Engineer: A glutamate on one helix of the target, a bacterial DUF4359 domain-containing protein, points into a loop of our nanobody. Here are both chains.

Target: MESSWLPPRFSLGKMSFLATFGATSFACLGAAMAITNPTPAAYSRYATHQLTQYAQSNICAEAPTAFGLKEECRSLLKSNQPEIQSFIMSHTDRRNFFFFSVYTTDLAIASFLPSYQLQTIGLFQGFYVVRMEQ

Starting nanobody: QVQLQESGGGLVQAGGSLRLSCAASGRTFLILVVAWFRQTPGKEREFVAAISIQLGITLYADSVKGRLTISRGNAKNTVSLQMNVLKPDDTAVYYCAANSLGSMGEFRYWGQGTQVTVSS

Predicted complex (target, then binder):
Amino acid sequence: MESSWLPPRFSLGKMSFLATFGATSFACLGAAMAITNPTPAAYSRYATHQLTQYAQSNICAEAPTAFGLKEECRSLLKSNQPEIQSFIMSHTDRRNFFFFSVYTTDLAIASFLPSYQLQTIGLFQGFYVVRMEQ
Amino acid sequence: QVQLQESGGGLVQAGGSLRLSCAASGRTFLILVVAWFRQTPGKEREFVAAISIQLGITLYADSVKGRLTISRGNAKNTVSLQMNVLKPDDTAVYYCAANSLGSMGEFRYWGQGTQVTVSS
Repeated sequence: MESSWLPPRFSLGKMSFLATFGATSFACLGAAMAITNPTPAAYSRYATHQLTQYAQSNICAEAPTAFGLKEECRSLLKSNQPEIQSFIMSHTDRRNFFFFSVYTTDLAIASFLPSYQLQTIGLFQGFYVVRMEQ
Repeated sequence: QVQLQESGGGLVQAGGSLRLSCAASGRTFLILVVAWFRQTPGKEREFVAAISIQLGITLYADSVKGRLTISRGNAKNTVSLQMNVLKPDDTAVYYCAANSLGSMGEFRYWGQGTQVTVSS
């Protein structure tokens, strides 16, 4: 059957052709979004990196230089990446919406620090923090 | 979150040696510095020695320099205090203490203590 004429029920006329092209385009976009929907492992690596950079810049930098505490703080973070990543993995809930995901992480690391809940959207292999509440 | 337990205390004659050990459990990846303190009845708690866990930087009280050595232990999450040439004045309860990432200005975690008695 040619694209200009089909049996009446299966005609791919101008209107039918445009609808088929539109549906195919949406399916391709949907497939691309589903394929690039980030995994929990990718999130944990992203979050570990972000937390480490934050801690080095805001916690270790404010440490006294006496007794080598600044350098000790930075070395602690570098040496314990697997433990930090494991902590994040165990305190994160993923909601998978097929085309994207929402990661909710509870940052209750210590009782004397403010507790934060972060919500991060994962799509197109990227992560975007969209909410932070105490 | 972090629990500390001392061991190795006991009775020893003057001039002898003793090795104390401090074992940490729980969220030990938060620990920056481990220190030893000692206390005799009726006196204030006295700093003895400290070590930074990652870099191994040590600090000693003047009263113990040259006789006591703090080090990271062979066992995971342990710190040792080697005590040599012990004097009766070293008789005390020895406490292990730790600070952590979020409380670098204070020793938040304490063990229950171990008795060291030095007889003449």

How do they meet?

Analyst: With each chain numbered sequentially, not by an antibody scheme, that residue is the target's Glu72, hydrogen-bonded to the binder's CDR2 loop. CDR2 also covers target Phe67, CDR1 reaches target Phe87, and CDR3 lies against target Ile59 and Phe112. All the structures and effects on binding here come from computation, not experiment.

Engineer: Start with Leu55Tyr/Thr58Leu in CDR2. Binder Leu55 rests against target Glu71 and Glu72, with a backbone hydrogen bond to Glu72, while Thr58 grazes target Phe67.

Analyst: The calculation disfavors this mutant, so the starting design remains the parent. Tyr55 adds contact with target Ser75, and Leu58 stays peripheral. Binder Ile53 loses its backbone bond to Glu72 and some CDR3 contacts shift. That may be the cost, but neither mutation can be singled out.

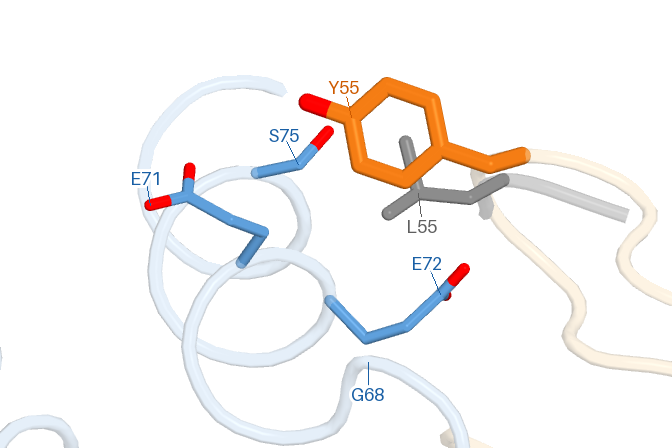
Leu55Tyr near target Glu71, Glu72 and Ser75, with the old side chain gray, the new one orange and target residues blue. Dashes in these pictures mark polar contacts in a single prediction; only those that persist from model to model count as bonds in the text.

Engineer: What about Ser52His/Leu59Trp/Arg108Val? In CDR2, Ser52 hydrogen-bonds to target Glu72 and, like binder Leu59, touches target Phe67. Arg108 in CDR3 meets target Phe112.

Analyst: It is expected to be a much weaker binder, and no reliable complex emerges. Two larger rings may crowd the space around Phe67, though the Arg108 mutation could contribute too.

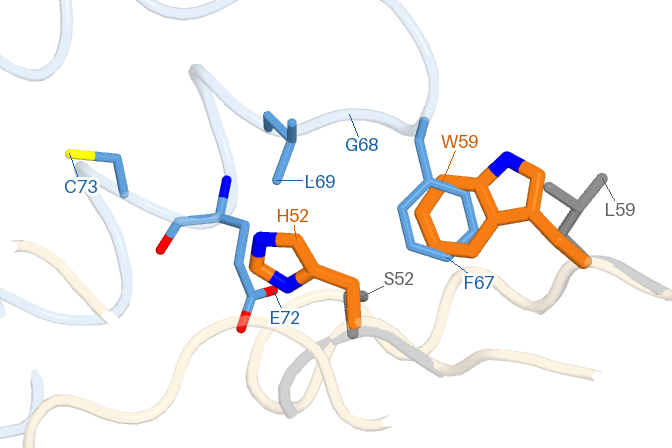
Leu59Trp and Ser52His laid onto the parent's pose, near target Phe67, Leu69 and Glu72.

Engineer: And Ser103Asp alone? That CDR3 serine lies against target Phe112.

Analyst: This mutant is favored by the calculation and becomes the parent. Asp103 makes no consistent contact with the target, so the contacts don't explain the gain. An effect on loop shape is possible, but speculative.

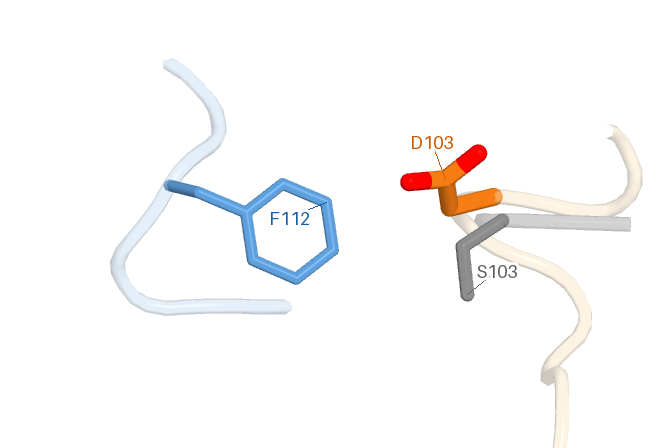
Ser103Asp beside target Phe112.

Engineer: Next is Ala50Phe/Met104Phe. Ala50 in CDR2 touches target Phe67, and Met104 in CDR3 fits among target Ile59, Ala63 and Cys73.

Analyst: The calculation strongly disfavors it and finds no convincing way to dock it. A rigid ring may not fit where a methyl group or a flexible methionine does. Either mutation could be responsible.

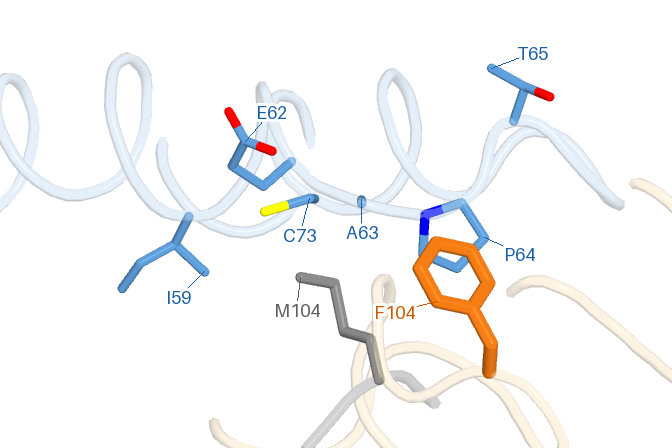
Met104Phe superimposed on the parent's pose, among target Ile59, Ala63, Pro64 and Cys73.

Engineer: How does Ile53Val/Tyr109Phe fare? Ile53 in CDR2 binds target Glu72 through its backbone, and Tyr109 in CDR3 only brushes target Phe112.

Analyst: Predicted binding is about the same, and the parent stays. Val53 keeps the hydrogen bond, as one would expect of a main-chain interaction. Phe109 settles against Phe112, and CDR1 gains contact with target Ile109, without net benefit.

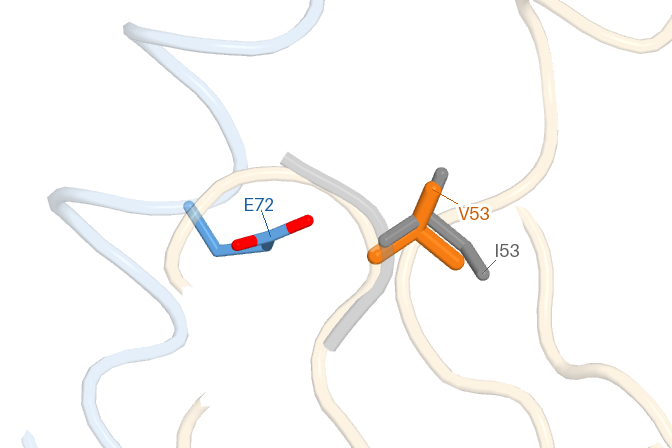
Ile53Val next to target Glu72.

Engineer: Consider Thr58Leu/Leu101Asp/Gly102Asp. Binder Thr58 skims target Phe67. In CDR3, Leu101 leans on target Ile59 and Leu76, and Gly102 is just within reach of target Phe112.

Analyst: A far weaker binder is expected, with no dependable pose. The likely problem is putting carboxylates against a hydrophobic surface, where they would shed water without finding partners. Losing glycine's flexibility may also matter, and the mutations aren't separated.

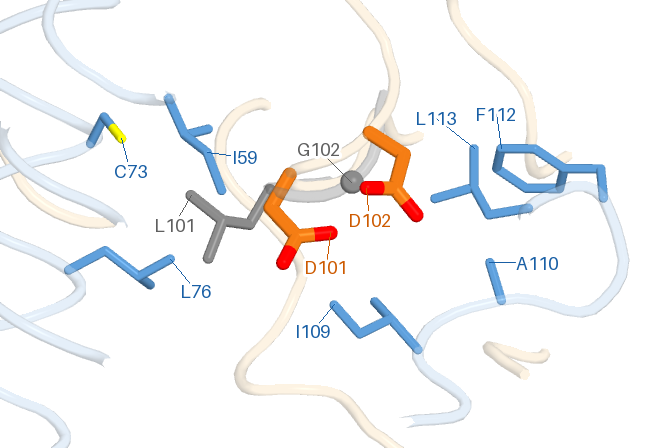
Leu101Asp and Gly102Asp placed on the parent's pose, near target Ile59, Leu76 and Phe112.

Engineer: What of Ile57Leu/Tyr109Phe? Ile57 in CDR2 contacts target Phe67, and binder Tyr109 again hardly reaches target Phe112.

Analyst: The calculation has no real preference between mutant and parent. Leu57 still covers Phe67, Phe109 meets Phe112, and binder Leu30 picks up target Ile109. The two isomers seem to offer Phe67 a similar nonpolar surface.

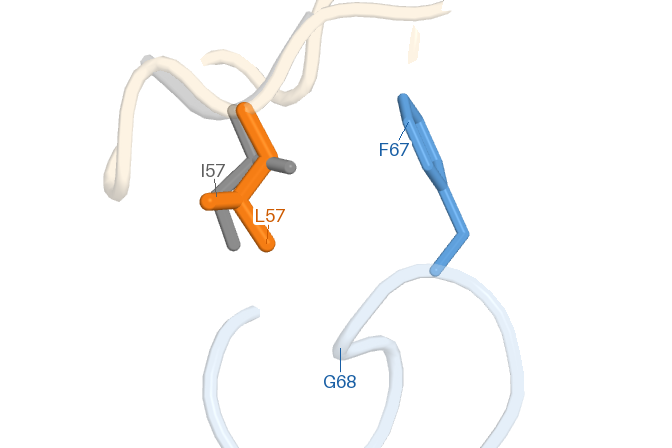
Ile57Leu beside target Phe67 and Gly68.

Engineer: Suppose that mutation beside target Phe67 has another partner, Ile57Leu/Arg108Gly. In this parent, binder Arg108 has no lasting target contact.

Analyst: Again, expected binding is essentially unchanged. Leu57 keeps the Phe67 contact and Gly108 makes none, which suggests the arginine side chain contributes little here.

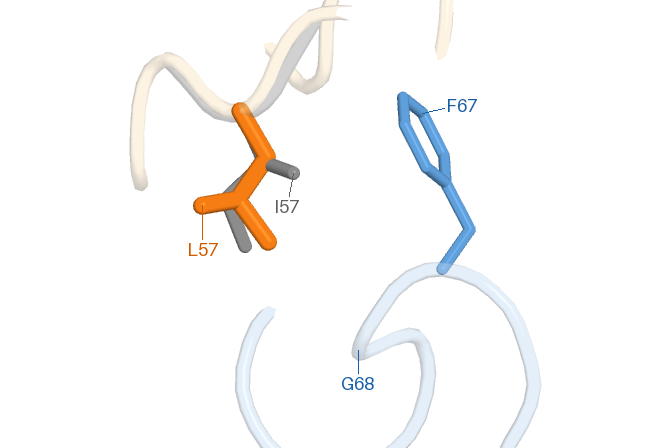
Ile57Leu in this mutant, with target Phe67 and Gly68.

Engineer: Then Thr58Lys/Met104Ile? Binder Thr58 is at the fringe of target Phe67, and Met104 sits among target Ile59, Ala63 and Cys73.

Analyst: It is neither favored nor disfavored, so the parent holds. Lys58 remains at the fringe. Ile104 keeps Ala63 and trades the others for target Leu69, while binder Leu101 gains target Phe112. One set of hydrophobic contacts apparently substitutes for another.

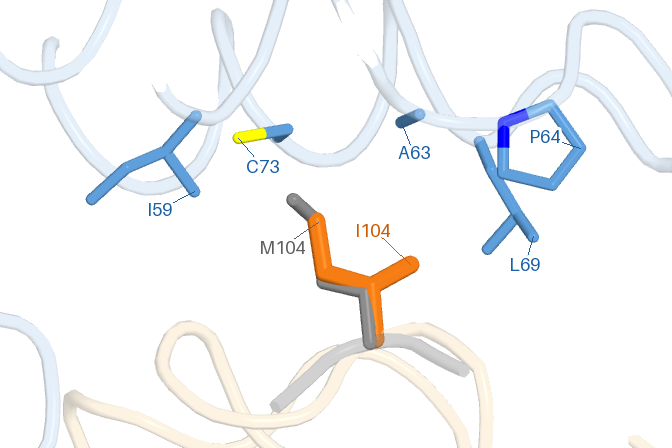
Met104Ile amid target Ile59, Ala63, Leu69 and Cys73.

Engineer: What does Leu59Ser do? The binder's leucine lies against target Phe67.

Analyst: It gives what is expected to be a weaker binder. Ser59 still touches the ring, and binder Leu101 gains target Phe112, but a small polar side chain probably shields Phe67 from water less well.

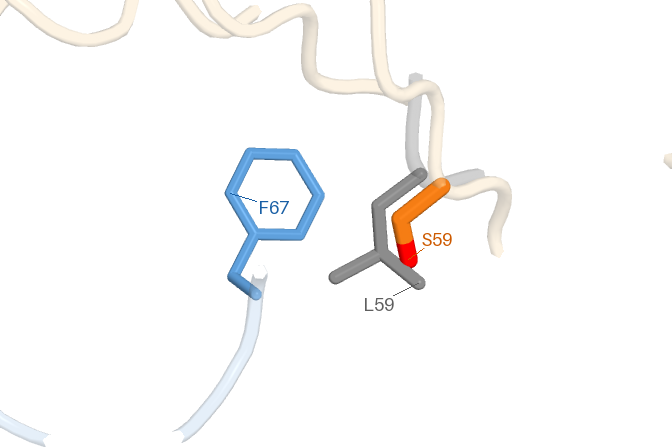
Leu59Ser against target Phe67.

Engineer: Take Phe29Thr/Gln54Phe/Ile57Leu. Phe29 in CDR1 spans target Asn80, Glu83, Ile84 and Phe87. Gln54 in CDR2 lies along target Glu72, Ser75 and Leu76, hydrogen-bonding to Ser79 and, by its backbone, to Glu72. Ile57 touches target Phe67.

Analyst: This one is heavily disfavored by the calculation, and its placement is uncertain. Ile57Leu is tolerated in other mutants, so suspicion falls on losing the Phe29 ring, the Gln54 amide, or both.

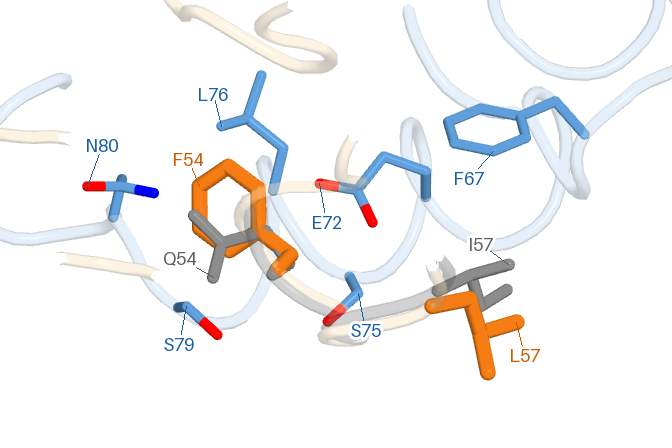
Gln54Phe and Ile57Leu overlaid on the parent's pose, near target Phe67, Glu72, Ser75 and Ser79.

Engineer: And Gly105Tyr/Arg108Asp? Neither CDR3 residue has a stable target contact in the parent.

Analyst: The mutant is expected to bind about as well as the parent, which stays. Tyr105 reaches target Pro64 and hydrogen-bonds to the backbone of target Glu62, while Asp108 finds no partner. Either the new contacts add little or the aspartate offsets them.

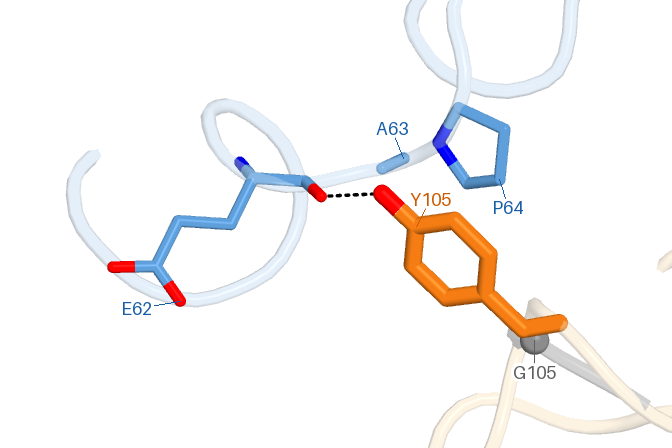
Gly105Tyr alongside target Glu62, Ala63 and Pro64.

Engineer: How about Ser52Thr/Gly105Tyr? Binder Ser52 touches and hydrogen-bonds to target Glu72, and Gly105 has no regular partner.

Analyst: Here a stronger binder is expected, and both mutations pass into the new parent. Thr52 keeps the Glu72 bond and adds contact with target Phe67, plausibly through its extra methyl. Tyr105 again engages target Glu62 and Pro64. The previous mutant makes the threonine a tempting explanation, but it also carries Arg108Asp, so the credit can't be assigned.

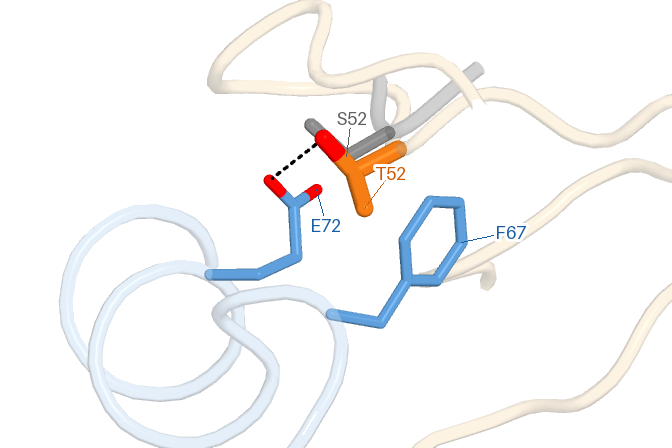
Ser52Thr between target Phe67 and Glu72.

Engineer: Now Leu55Asp/Met104Tyr. Binder Leu55 covers target Glu71, Glu72 and Ser75, with its backbone bonded to Glu72. Met104 contacts target Ile59, Ala63 and Cys73.

Analyst: The calculation rates it level with the parent, so it isn't adopted. Asp55 keeps the backbone bond and gains a hydrogen bond to Ser75, but brings negative charge close to Glu72. Tyr104 bonds to the backbone of target Ile59 and spreads over Glu62, Ala63 and Pro64, while binder Tyr105 loses its Glu62 bond. Gains and losses may cancel. Evidently position 104 can hold a ring, so size alone may not explain Ala50Phe/Met104Phe.

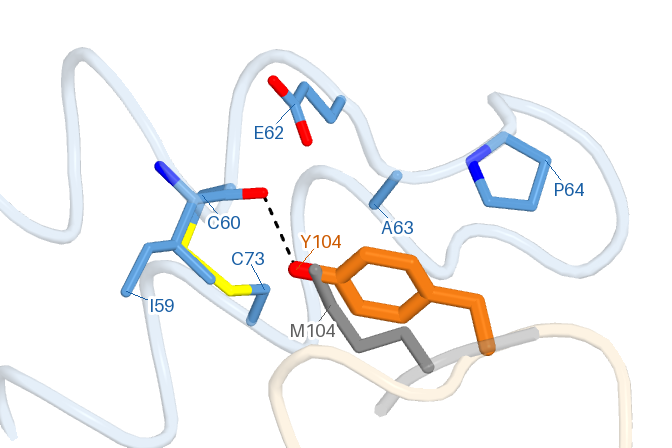
Met104Tyr near target Ile59, Glu62, Ala63 and Pro64.

Engineer: What about Phe29Thr by itself? That CDR1 ring rests on target Asn80, Glu83, Ile84 and Phe87.

Analyst: The mutant is disfavored by the calculation. Thr29 makes just a backbone hydrogen bond to Asn80, and neighboring binder Arg27 loses target Phe87 and a bond to the backbone of target Ala108. Binder Leu101 gains contacts, but not enough to compensate. The broad ring seems to anchor CDR1 on this helix.

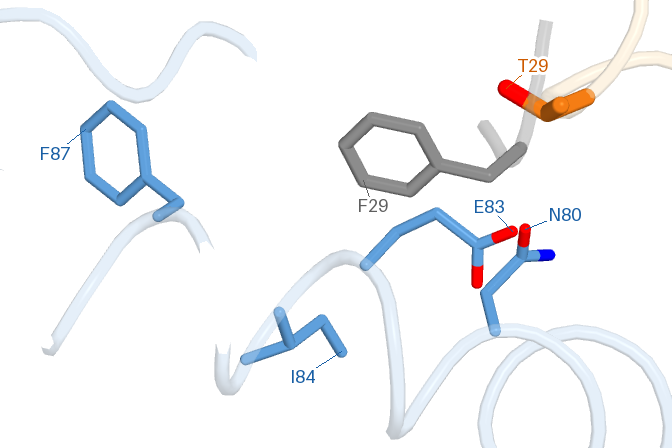
Phe29Thr facing target Asn80, Glu83, Ile84 and Phe87.

Engineer: Consider Arg27Leu/Ile57Arg/Asn99Met. Arg27 in CDR1 touches target Phe87 and hydrogen-bonds to the backbone of target Ala108 and Ile109. Ile57 meets target Phe67, and Asn99 in CDR3 has no persistent contact.

Analyst: The calculation favors this mutant, making it the parent. Leu27 keeps Phe87 but gives up the hydrogen bonds. Arg57 still lies on Phe67, and adds a salt bridge to target Glu71 and a bond to the backbone of target Gly68. Met99 reaches target Leu69, while binder Asp103 and Arg108 lose contact with target Phe112. Arginine's nonpolar stem and charged tip seem well matched to a ring beside an acid, though no mutation is isolated.

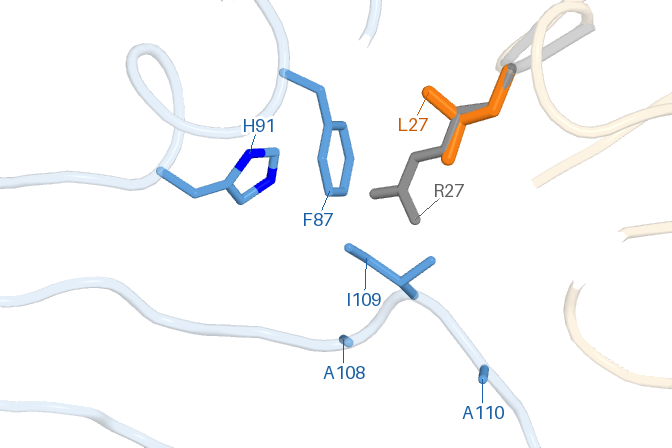
Arg27Leu near target Phe87, Ala108 and Ile109.

Engineer: And Leu32Ile/Leu55Phe/Tyr105Met? Leu32 in CDR1 contacts target Glu72, Cys73 and Leu76. Binder Leu55 still lies over target Glu71, Glu72 and Ser75, and Tyr105 engages target Glu62 and Pro64.

Analyst: No appreciable change in binding is expected, and the parent is kept. Ile32 swaps Leu76 for target Leu69, Phe55 preserves the leucine's contacts, and Met105 retains only Pro64. Binder Ile53 loses its Glu72 bond, but new polar contacts, including a salt bridge from binder Lys76 to target Glu83, may compensate. A ring at position 55 is thus tolerable in this setting.

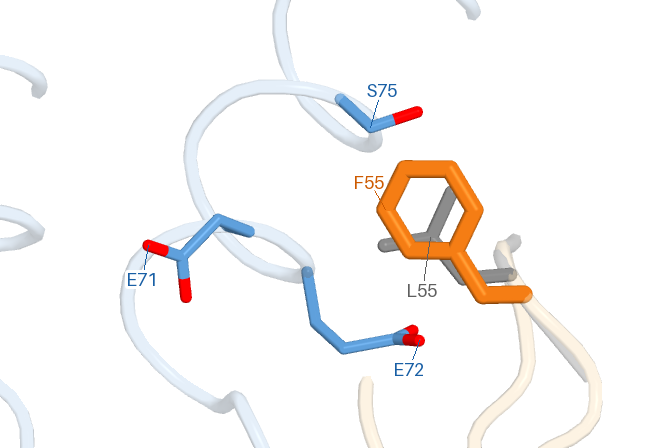
Leu55Phe beside target Glu71, Glu72 and Ser75.

Engineer: What happens with Leu59Val, where the binder's leucine adjoins target Phe67?

Analyst: The calculation treats it as roughly equal to the parent, which stays. Val59 maintains the contact. Set beside the serine result, this suggests that nonpolar character matters more here than leucine's full length.

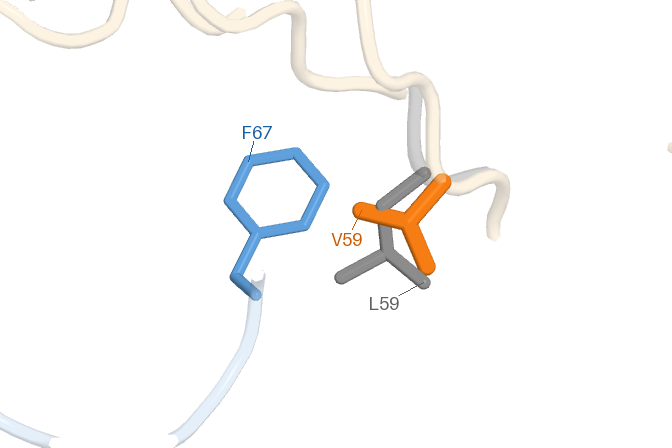
Leu59Val next to target Phe67.

Engineer: Which design comes out best overall?

Analyst: The current parent, carrying Arg27Leu/Ser52Thr/Ile57Arg/Asn99Met/Ser103Asp/Gly105Tyr. It is expected to be a much stronger binder than the starting nanobody, although its modelled interface is only moderately confident.

Its sequence is: QVQLQESGGGLVQAGGSLRLSCAASGLTFLILVVAWFRQTPGKEREFVAAITIQLGRTLYADSVKGRLTISRGNAKNTVSLQMNVLKPDDTAVYYCAAMSLGDMYEFRYWGQGTQVTVSS

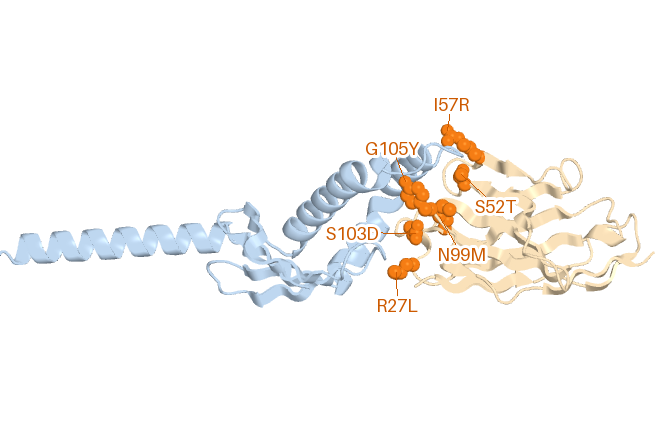
The whole final complex, with the target pale blue, the binder pale orange and side chains that differ from the start as orange spheres.

Engineer: So what does this target want from a binder?

Analyst: The predictions favor a CDR2 that holds target Glu72 with a small hydroxyl side chain at position 52 and the backbone of 53 to 55, while Gln54 bonds to target Ser79. Target Phe67 suits nonpolar cover from binder Val33, Ala50, Thr52 and leucine or valine at 59. Arginine at 57 can add to that cover while pairing with target Glu71.

In CDR1, they favor the Phe29 ring against the helix bearing target Phe87. In CDR3, the best design sets hydrophobic Met99, Leu101 and Met104 against target Leu69, Ile59 and Ala63, with Tyr105 on target Pro64. It also has Asp103, whose predicted benefit is unexplained. Binder positions 58, 108 and 109 appear to matter less.

They argue against threonine at 29 and serine at 59. Less certainly, since these mutations come in combinations, they warn against bulky rings at binder positions 50, 52, 54 and 59, and against acids at 101 and 102, facing the target's hydrophobic surface.